The target is Small ubiquitin-related modifier (SUMO): MSDQEAKPSTEDLGDKKEGEYIKLKVIGQDSSEIHFKVKMTTHLKKLKESYCQRQGVPMNSLRFLFEGQRIADNHTPKELGMEEEDVVEVYQEQTGVTQGFRHSTSLEHTEI

The starting nanobody, numbered sequentially along its chain, is: EVQLVESGGGLVQAGGSLRLSCVASGITIVDDYIAWYRQPPGNERDWVATIEDGNTDYADSVKGRFTVSRDNAKNTLYLQMNSLEPEDTATYYCWDGDFDIWGQGTLVTVSS

Predicted complex (target, then binder):
């Protein structure tokens, strides 16, 4: 994130530089913290995929929350009102085997 | 720990070919908006090529000579450069436009 060597001119992207970026802190249950700089209009599926790839787990094994709300794949930082330095919390998807708070077979785990 | 790493640069005679690679780690670039840029010595950075999903676009100065491709299984972007000219001498960078991440660059020198 050095602005000297990491900032080639973006004006030459055919007017693609108009998007704003924010830094989000993605915090796992082990208190690990990974920072992602994302475009305000990018679908947060990309953030979730990148986090899951880095952790070596499938997309459907984790749930991502912002201010208590589950982040859907097509949400954007702009739609959710995210700001610089906002926090995304990551939890394991519950199987419903031992906890009554999750259900095992509902399409509910992809909605809400 | 998120990074793009370019490789494949070097010294080549005019009329020759090189293939550059850009390997991503800590993110997936499968469907990302990705571009190649180059910075000639003492000059500003210029856009070279873009790939978004399966769609490619090229600067006029390289059209017909350069080809961008992506290997999703290897999380790698390629730039095939044919019929190289001394004016192609530059440091070549890849850029992920969804995460605003730049590689550190790979130097290509085309001698006449």
């Amino acid at each position: 994130m050095s602005d000297q060597e990491a900032k080639p001119s973006t004006e030459d992207l055919g007017d693609k530089k108009e998007g704003e970026y924010i830094k989000l802190k993605v915090i796992g249950q082990d208190s690990s913290e990974i920072h992602f700089k994302v475009k305000m209009t990018t679908h947060l599926k990309k953030l979730k995929e990148s986090y899951c790839q880095r952790q070596g787990v499938p997309m459907n094994s984790l749930r991502f929350l912002f201010e208590g709300q589950r982040i859907a794949d097509n949400h954007t930082p702009k739609e959710l009102g995210m700001e610089e330095e906002d926090v995304v919390e990551v939890y394991q998807e519950q199987t419903g085997v031992t906890q009554g708070f999750r259900h095992s077979t509902s399409l509910e785990h992809t909605e809400i | 720990e998120v990074q793009l790493v370019e490789s494949g640069g070097g010294l080549v005679q005019a009329g020759g070919s090189l293939r550059l690679s850009c390997v991503a780690s800590g993110i997936t670039i499968v469907d990302d908006y990705i571009a190649w840029y180059r910075q000639p010595p003492g000059n500003e950075r210029d856009w070279v090529a873009t790939i978004e999903d399966g769609n490619t676009d090229y600067a006029d100065s390289v059209k017909g000579r350069f080809t961008v491709s992506r290997d999703n299984a290897k999380n790698t972007l390629y730039l095939q450069m044919n019929s190289l000219e001394p004016e192609d001498t530059a440091t070549y960078y890849c850029w992920d436009g969804d995460f605003d991440i730049w590689g550190q660059g790979t130097l290509v020198t085309v001698s006449s």

All structures and changes in binding described here are computed; none is measured.

What does D31W + D100W do to the starting design, our first baseline? The nanobody's D31, in CDR1, makes a backbone hydrogen bond to target K46, while D100, in CDR3, lies against target Y21 and forms a salt bridge with K37.

Prediction: The pair is predicted to be damaging. The variant cannot be placed reliably on the target, perhaps because bulky indoles replace negative charges that suit a lysine-rich surface.

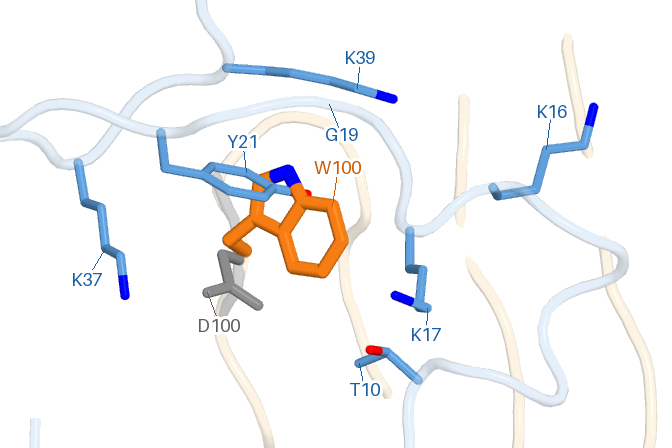
D100W near target Y21 and K37, with the old side chain gray, the new one orange and target residues blue. In every panel, a dashed line is a polar contact in that particular model; some don't hold up in repeat predictions, and the text doesn't count them.

How does D32K + D100S fare? Both aspartates form salt bridges, D32 in CDR1 with target K46 and D100 with target K37.

Prediction: Predicted affinity falls, and no clear binding mode emerges. Serine cannot keep a salt bridge, and the new lysine may repel target K46, so either mutation could be responsible.

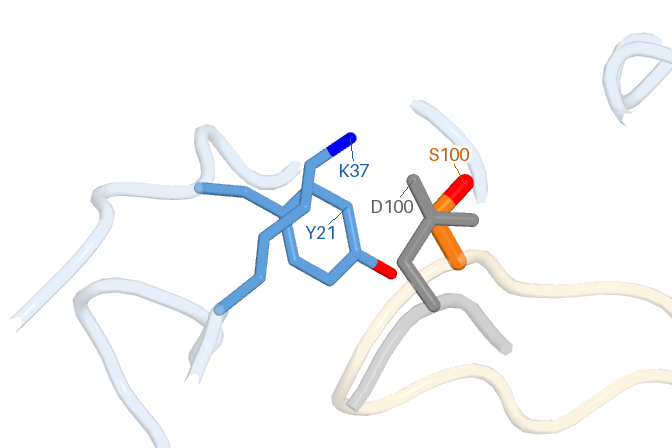
D100S beside target Y21 and K37.

What about I27Q + N55L? In CDR1, I27 rests against target S50, whereas N55 in CDR2 has no lasting contact with the target.

Prediction: Predicted binding is improved, and this variant becomes the baseline. Q27 hydrogen-bonds to target S50, framework W102 gains contact with target L13, and L55 stays unengaged. An amide is a plausible partner for a serine hydroxyl, though the two mutations are not tested separately.

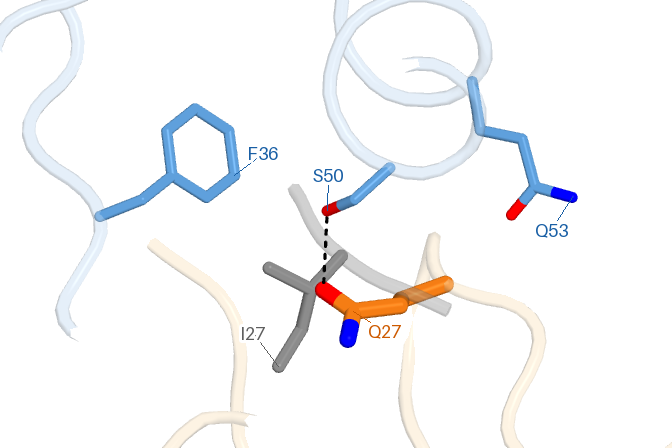
I27Q with target F36, S50 and Q53.

What follows from G97I + F99M in CDR3? G97 makes a backbone hydrogen bond to target Y21, and F99 nestles between the target's strand residues F36 and V38 and helix residues K46 and L47.

Prediction: The predicted effect is strongly negative, with no dependable placement of the nanobody. Isoleucine may restrict a backbone shape that glycine allows, and flexible methionine may fill the groove less well than a flat ring.

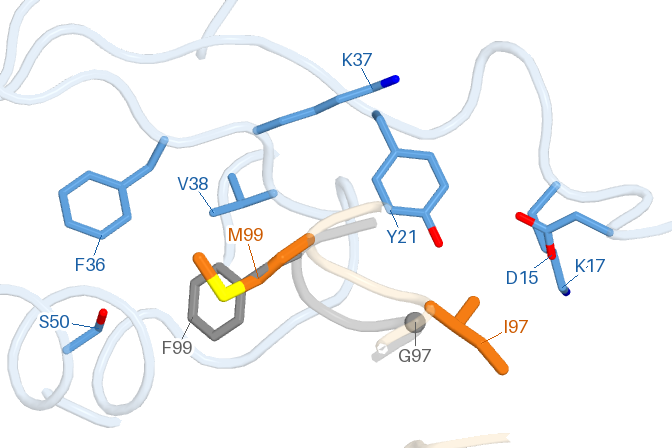
G97I + F99M near target Y21, F36 and V38.

What happens with W95V alone? This CDR3 tryptophan only grazes target Y21.

Prediction: Predicted affinity falls sharply, and the arrangement of the complex becomes uncertain. So faint a contact does not explain the loss. The large ring may instead support the shape of CDR3 in a way valine cannot.

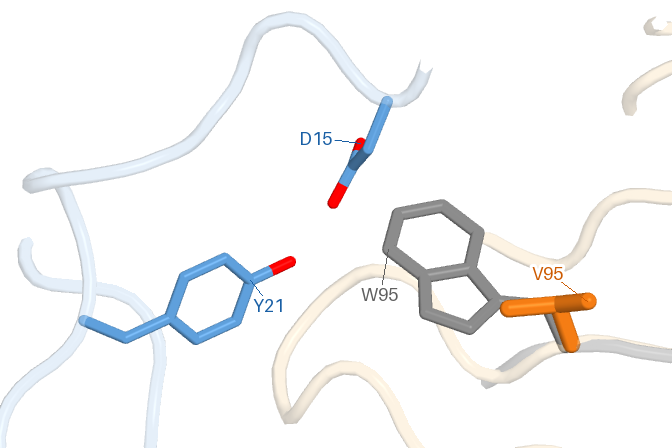
W95V near target D15 and Y21.

How does the baseline respond to D100Q? The aspartate sits against target Y21 and K37, pairing its charge with the lysine.

Prediction: The mutation is predicted to be very damaging, leaving no well-defined complex. Glutamine is polar but neutral and longer, so this single change suggests that aspartate's charge, its compact size or both matter here.

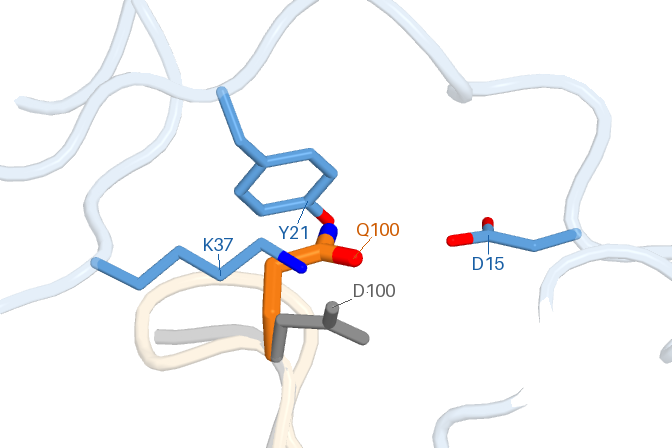
D100Q with target D15, Y21 and K37.

What would you expect from Y33E? The CDR1 tyrosine makes only light contact with target K39 and K46.

Prediction: Predicted affinity rises greatly, and Y33E joins the baseline. E33 forms a salt bridge with target K39, while the contact between nanobody W102 and target L13 disappears. The gain probably comes from exchanging a little-used ring for a charge that complements the lysine.

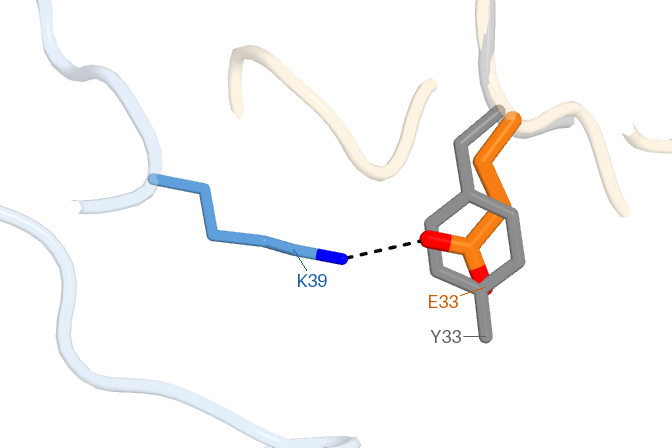
Y33E beside target K39.

Where does D98G + F99H lead? In CDR3, D98 bonds backbone to backbone with target K39, hydrogen-bonds to T42 and forms a salt bridge with K46. Its neighbor F99 presses against target F36, K46 and L47.

Prediction: Predicted binding is greatly reduced, and the nanobody finds no convincing position. Glycine removes the carboxylate and loosens the loop, while histidine is probably too polar for the groove.

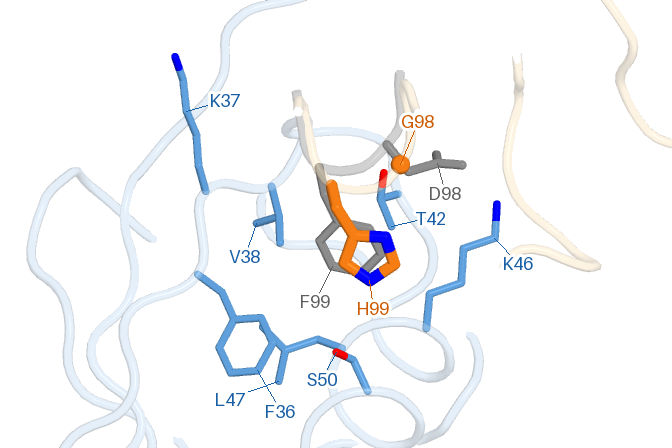
D98G + F99H among target F36, T42, K46 and L47.

And T28E + F99Y? In CDR1, T28 has backbone and side-chain hydrogen bonds with target Q53, while F99 occupies the groove beside target F36 and L47.

Prediction: The pair is predicted to be highly damaging, and its contacts cannot be assigned with confidence. Tyrosine's hydroxyl may be costly to bury, or glutamate may disturb the bonds to target Q53.

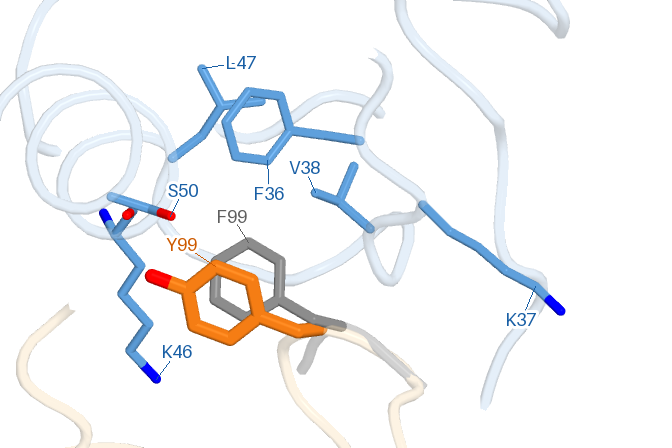
F99Y with target F36, V38, K46 and L47.

What is the effect of Q27Y + G97Q? Q27 hydrogen-bonds to target S50, and G97 has its backbone bond to target Y21.

Prediction: The predicted effect is negative. The nanobody shifts, with Q97 keeping the backbone bond and Y27 leaning on target S50 without a hydrogen bond. The cost could lie in that lost bond or in accommodating a side chain at position 97.

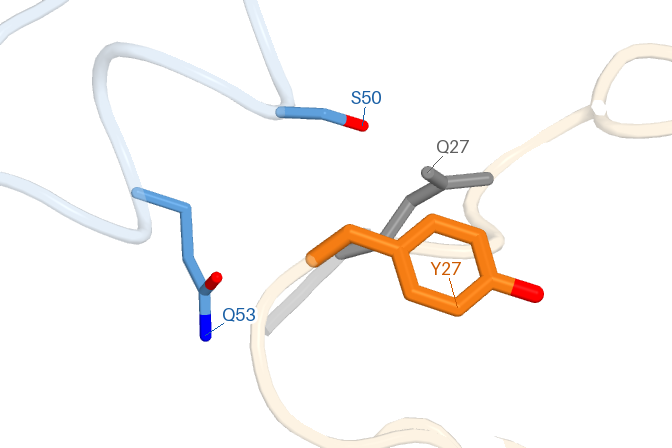
Q27Y near target S50 and Q53.

How does D98S + F99Y compare with the baseline? D98 engages target K39, T42 and K46, and F99 contacts target F36, K46 and L47.

Prediction: Predicted affinity falls steeply. The nanobody adopts a different orientation, in which S98 merely rests against target K46. Y99 leaves target F36 and L47, lying against K46 and S50 and hydrogen-bonding to E49 and S50. These new bonds apparently cannot replace the original polar network and buried ring.

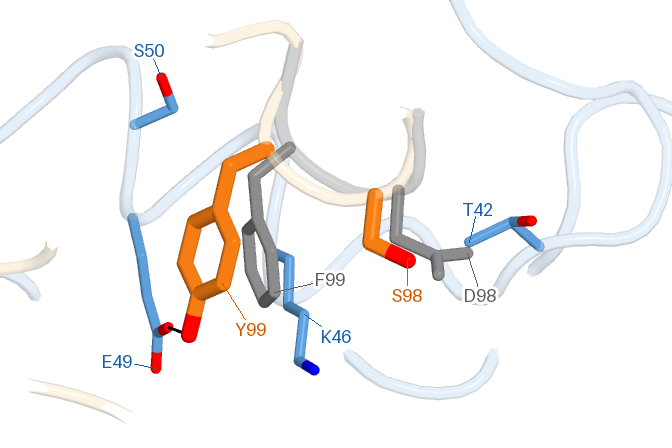
D98S + F99Y with target T42, K46, E49 and S50.

What does T28Q + F99T bring? T28 is a hydrogen-bond partner of target Q53, and F99 sits between the target's strand and helix.

Prediction: Predicted binding is much reduced, with no trustworthy model of the complex. Threonine is probably too small and polar to stand in for phenylalanine, although T28Q may contribute.

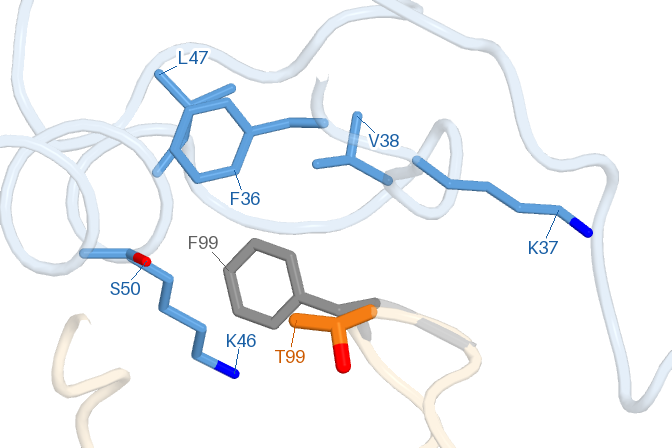
F99T near target F36, V38 and L47.

What about D32E + D98S? Both aspartates pair with target K46, and D98 also bonds to target K39 and T42.

Prediction: The predicted effect is severely negative, and the binding mode is unresolved. D32E keeps its charge while D98S does not, which makes position 98 the likelier cause without proving it.

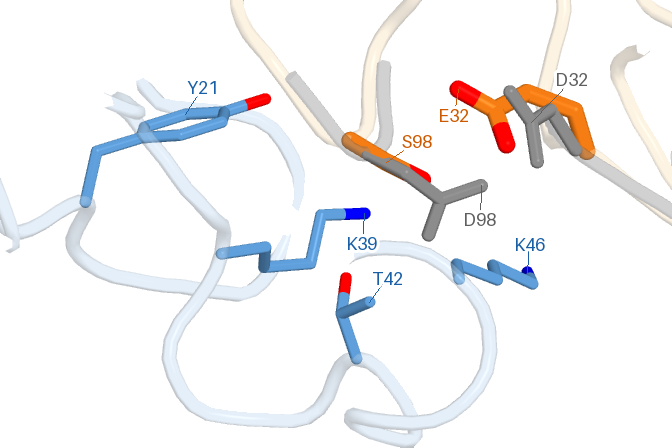
D32E + D98S with target K39, T42 and K46.

What happens with G26Q + D32N in CDR1? G26 just brushes target Q53, and D32 has its salt bridge with target K46.

Prediction: The pair is predicted to be advantageous and is carried into the baseline. The nanobody shifts, leaving Q26 in faint contact with target S50, Q53 and R54, and N32 in faint contact with target K46. These contacts do not explain the gain, but the salt bridge at position 32 appears dispensable in this setting.

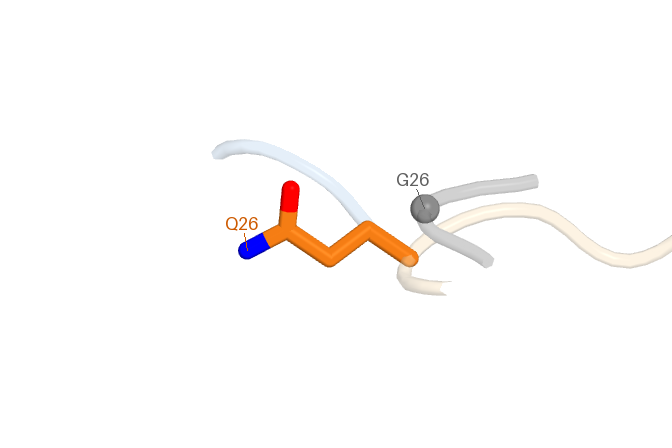
Close-up of the nanobody's G26Q mutation.

How does N32A + A59V fare? N32 only skims target K46, and A59 in CDR2 has no consistent partner on the target.

Prediction: Predicted binding is reduced. A32 still skims the lysine and V59 remains unengaged, but the nanobody moves and T28 loses a hydrogen bond to target Q53. The effect may therefore be indirect, through the positioning of CDR1.

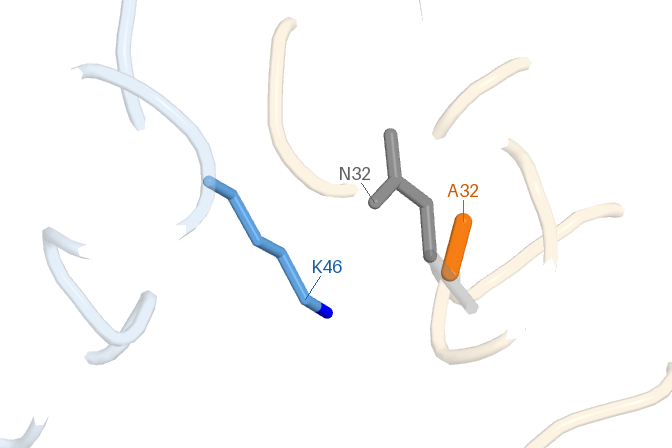
N32A beside target K46.

What would you expect from A59T + F99I? A59 makes no regular contact, while F99 in this baseline touches target F36, V38, K46 and L47.

Prediction: Predicted affinity falls a long way, and no reliable arrangement is found. If position 99 is responsible, hydrophobicity alone is not enough, since branched isoleucine lacks the shape of a phenyl ring.

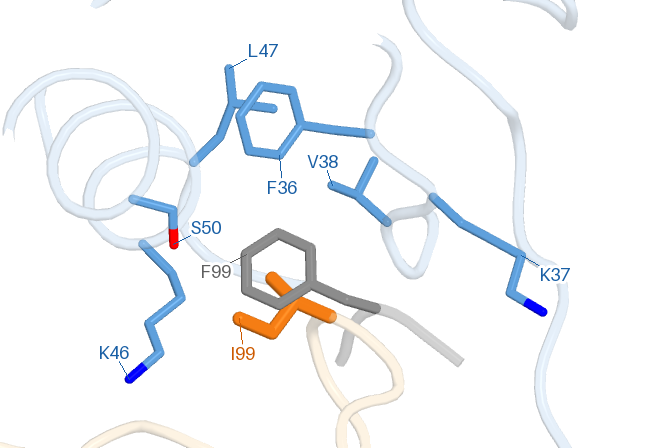
F99I among target F36, V38, K46 and L47.

And D57N + F99W? D57 in CDR2 has no persistent target contact, and F99 fills the groove lined by target F36, V38, K46 and L47.

Prediction: The variant is predicted to be very damaging. W99 keeps those neighbors and adds target S50, N32 gains a hydrogen bond to target K46, and N57 stays unengaged. The contacts alone do not account for the loss, but the nanobody shifts, suggesting that the larger ring fits awkwardly.

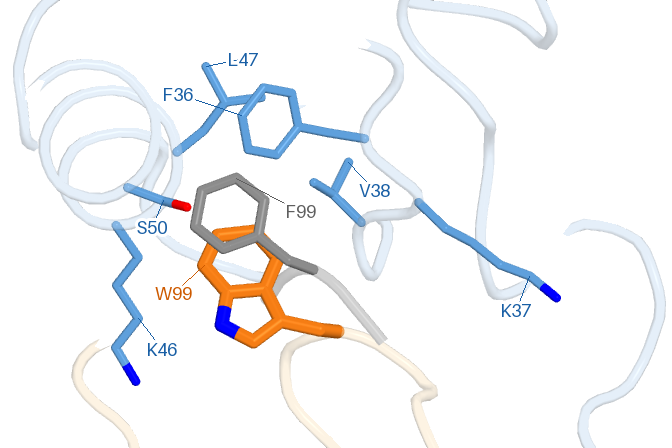
F99W with target F36, V38, K46, L47 and S50.

Where does Q26Y + Q27I lead? Q26 lightly touches target S50, Q53 and R54, while Q27 lies against target S50 and hydrogen-bonds to it.

Prediction: Predicted binding is essentially unchanged, so the baseline stays. As the nanobody shifts, Y26 settles against target Q53 and R54 and makes a backbone hydrogen bond to S50. I27 gains a backbone bond to target Q53 as T28 loses one, and N32 now hydrogen-bonds to target K46. Gains and losses seem to cancel.

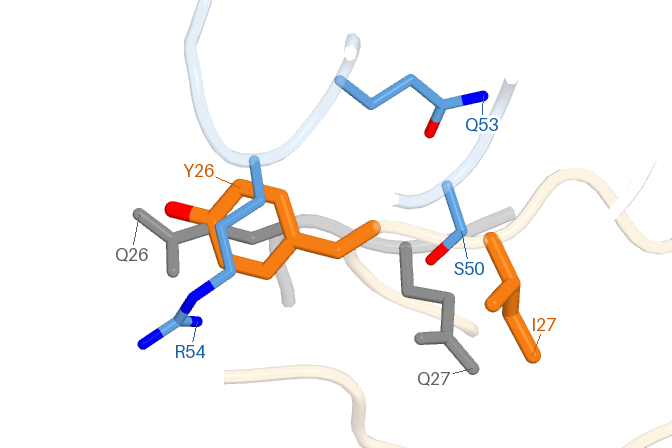
Q26Y + Q27I near target S50, Q53 and R54.

What does Q27H + F99W do? Q27 hydrogen-bonds to target S50, and F99 is surrounded by target F36, V38, K46 and L47.

Prediction: The predicted effect is strongly negative, with no clear placement on the target. Both variants carrying F99W fare poorly, which points toward the oversized ring, though histidine may add to the cost.

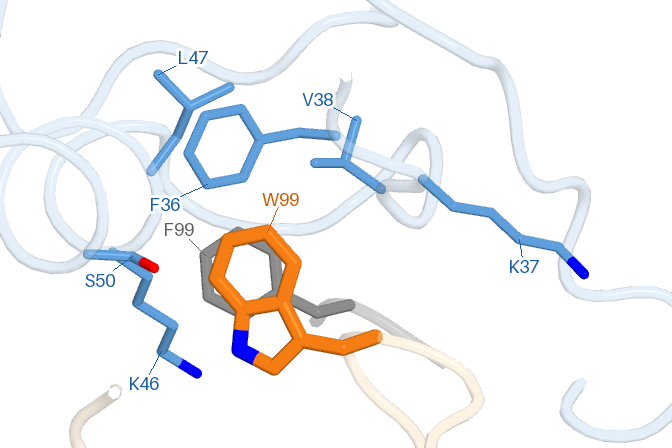
F99W beside target F36, V38, K46 and L47.

The best design overall carries G26Q + I27Q + D32N + Y33E + N55L. Its interface is modelled with confidence, and its predicted binding is greatly improved over the start.

Its sequence is: EVQLVESGGGLVQAGGSLRLSCVASQQTIVDNEIAWYRQPPGNERDWVATIEDGLTDYADSVKGRFTVSRDNAKNTLYLQMNSLEPEDTATYYCWDGDFDIWGQGTLVTVSS

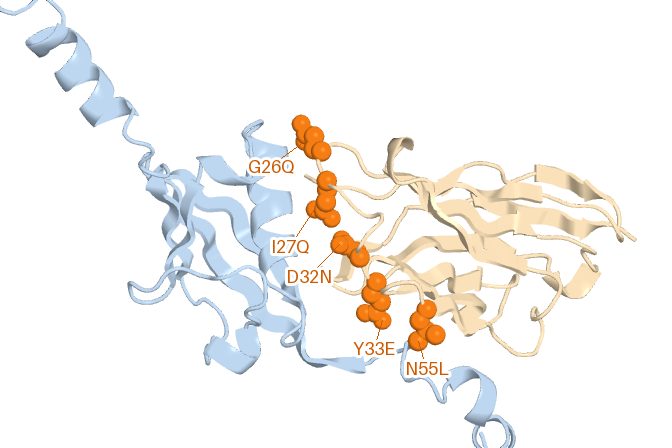
The whole final complex, with the target pale blue, the nanobody pale orange and side chains that differ from the start as orange spheres.

What, then, does this target want from a binder? The predictions favor an interface centered on CDR3, with phenylalanine at position 99 in the groove formed by target F36, V38, K46 and L47. Aspartates flank it, D98 engaging target K39, T42 and K46, and D100 engaging target Y21 and K37. They also favor keeping G97, with its backbone bond to target Y21, and W95, which may support the loop.

In CDR1, the clearest predicted gain is a glutamate at position 33, facing target K39. Placement of charge seems to count for more than its total, since neutral asparagine serves at position 32. Along the target's helix, the nanobody's polar Q27 and T28 hydrogen-bond to S50 and Q53 respectively, and framework V2 rests against target R54. This edge looks more forgiving, as Q26Y + Q27I is predicted to be tolerated.

The predictions argue against shrinking W95 to valine, removing the acids at positions 98 and 100, or making F99 larger, more polar or aliphatic. The warnings for W95 and D100 rest on single mutations, while those for D98 and F99 rest on consistent losses across paired ones. The favored pattern is a snug phenyl ring in the groove, bordered by acidic side chains that reach the target's lysines.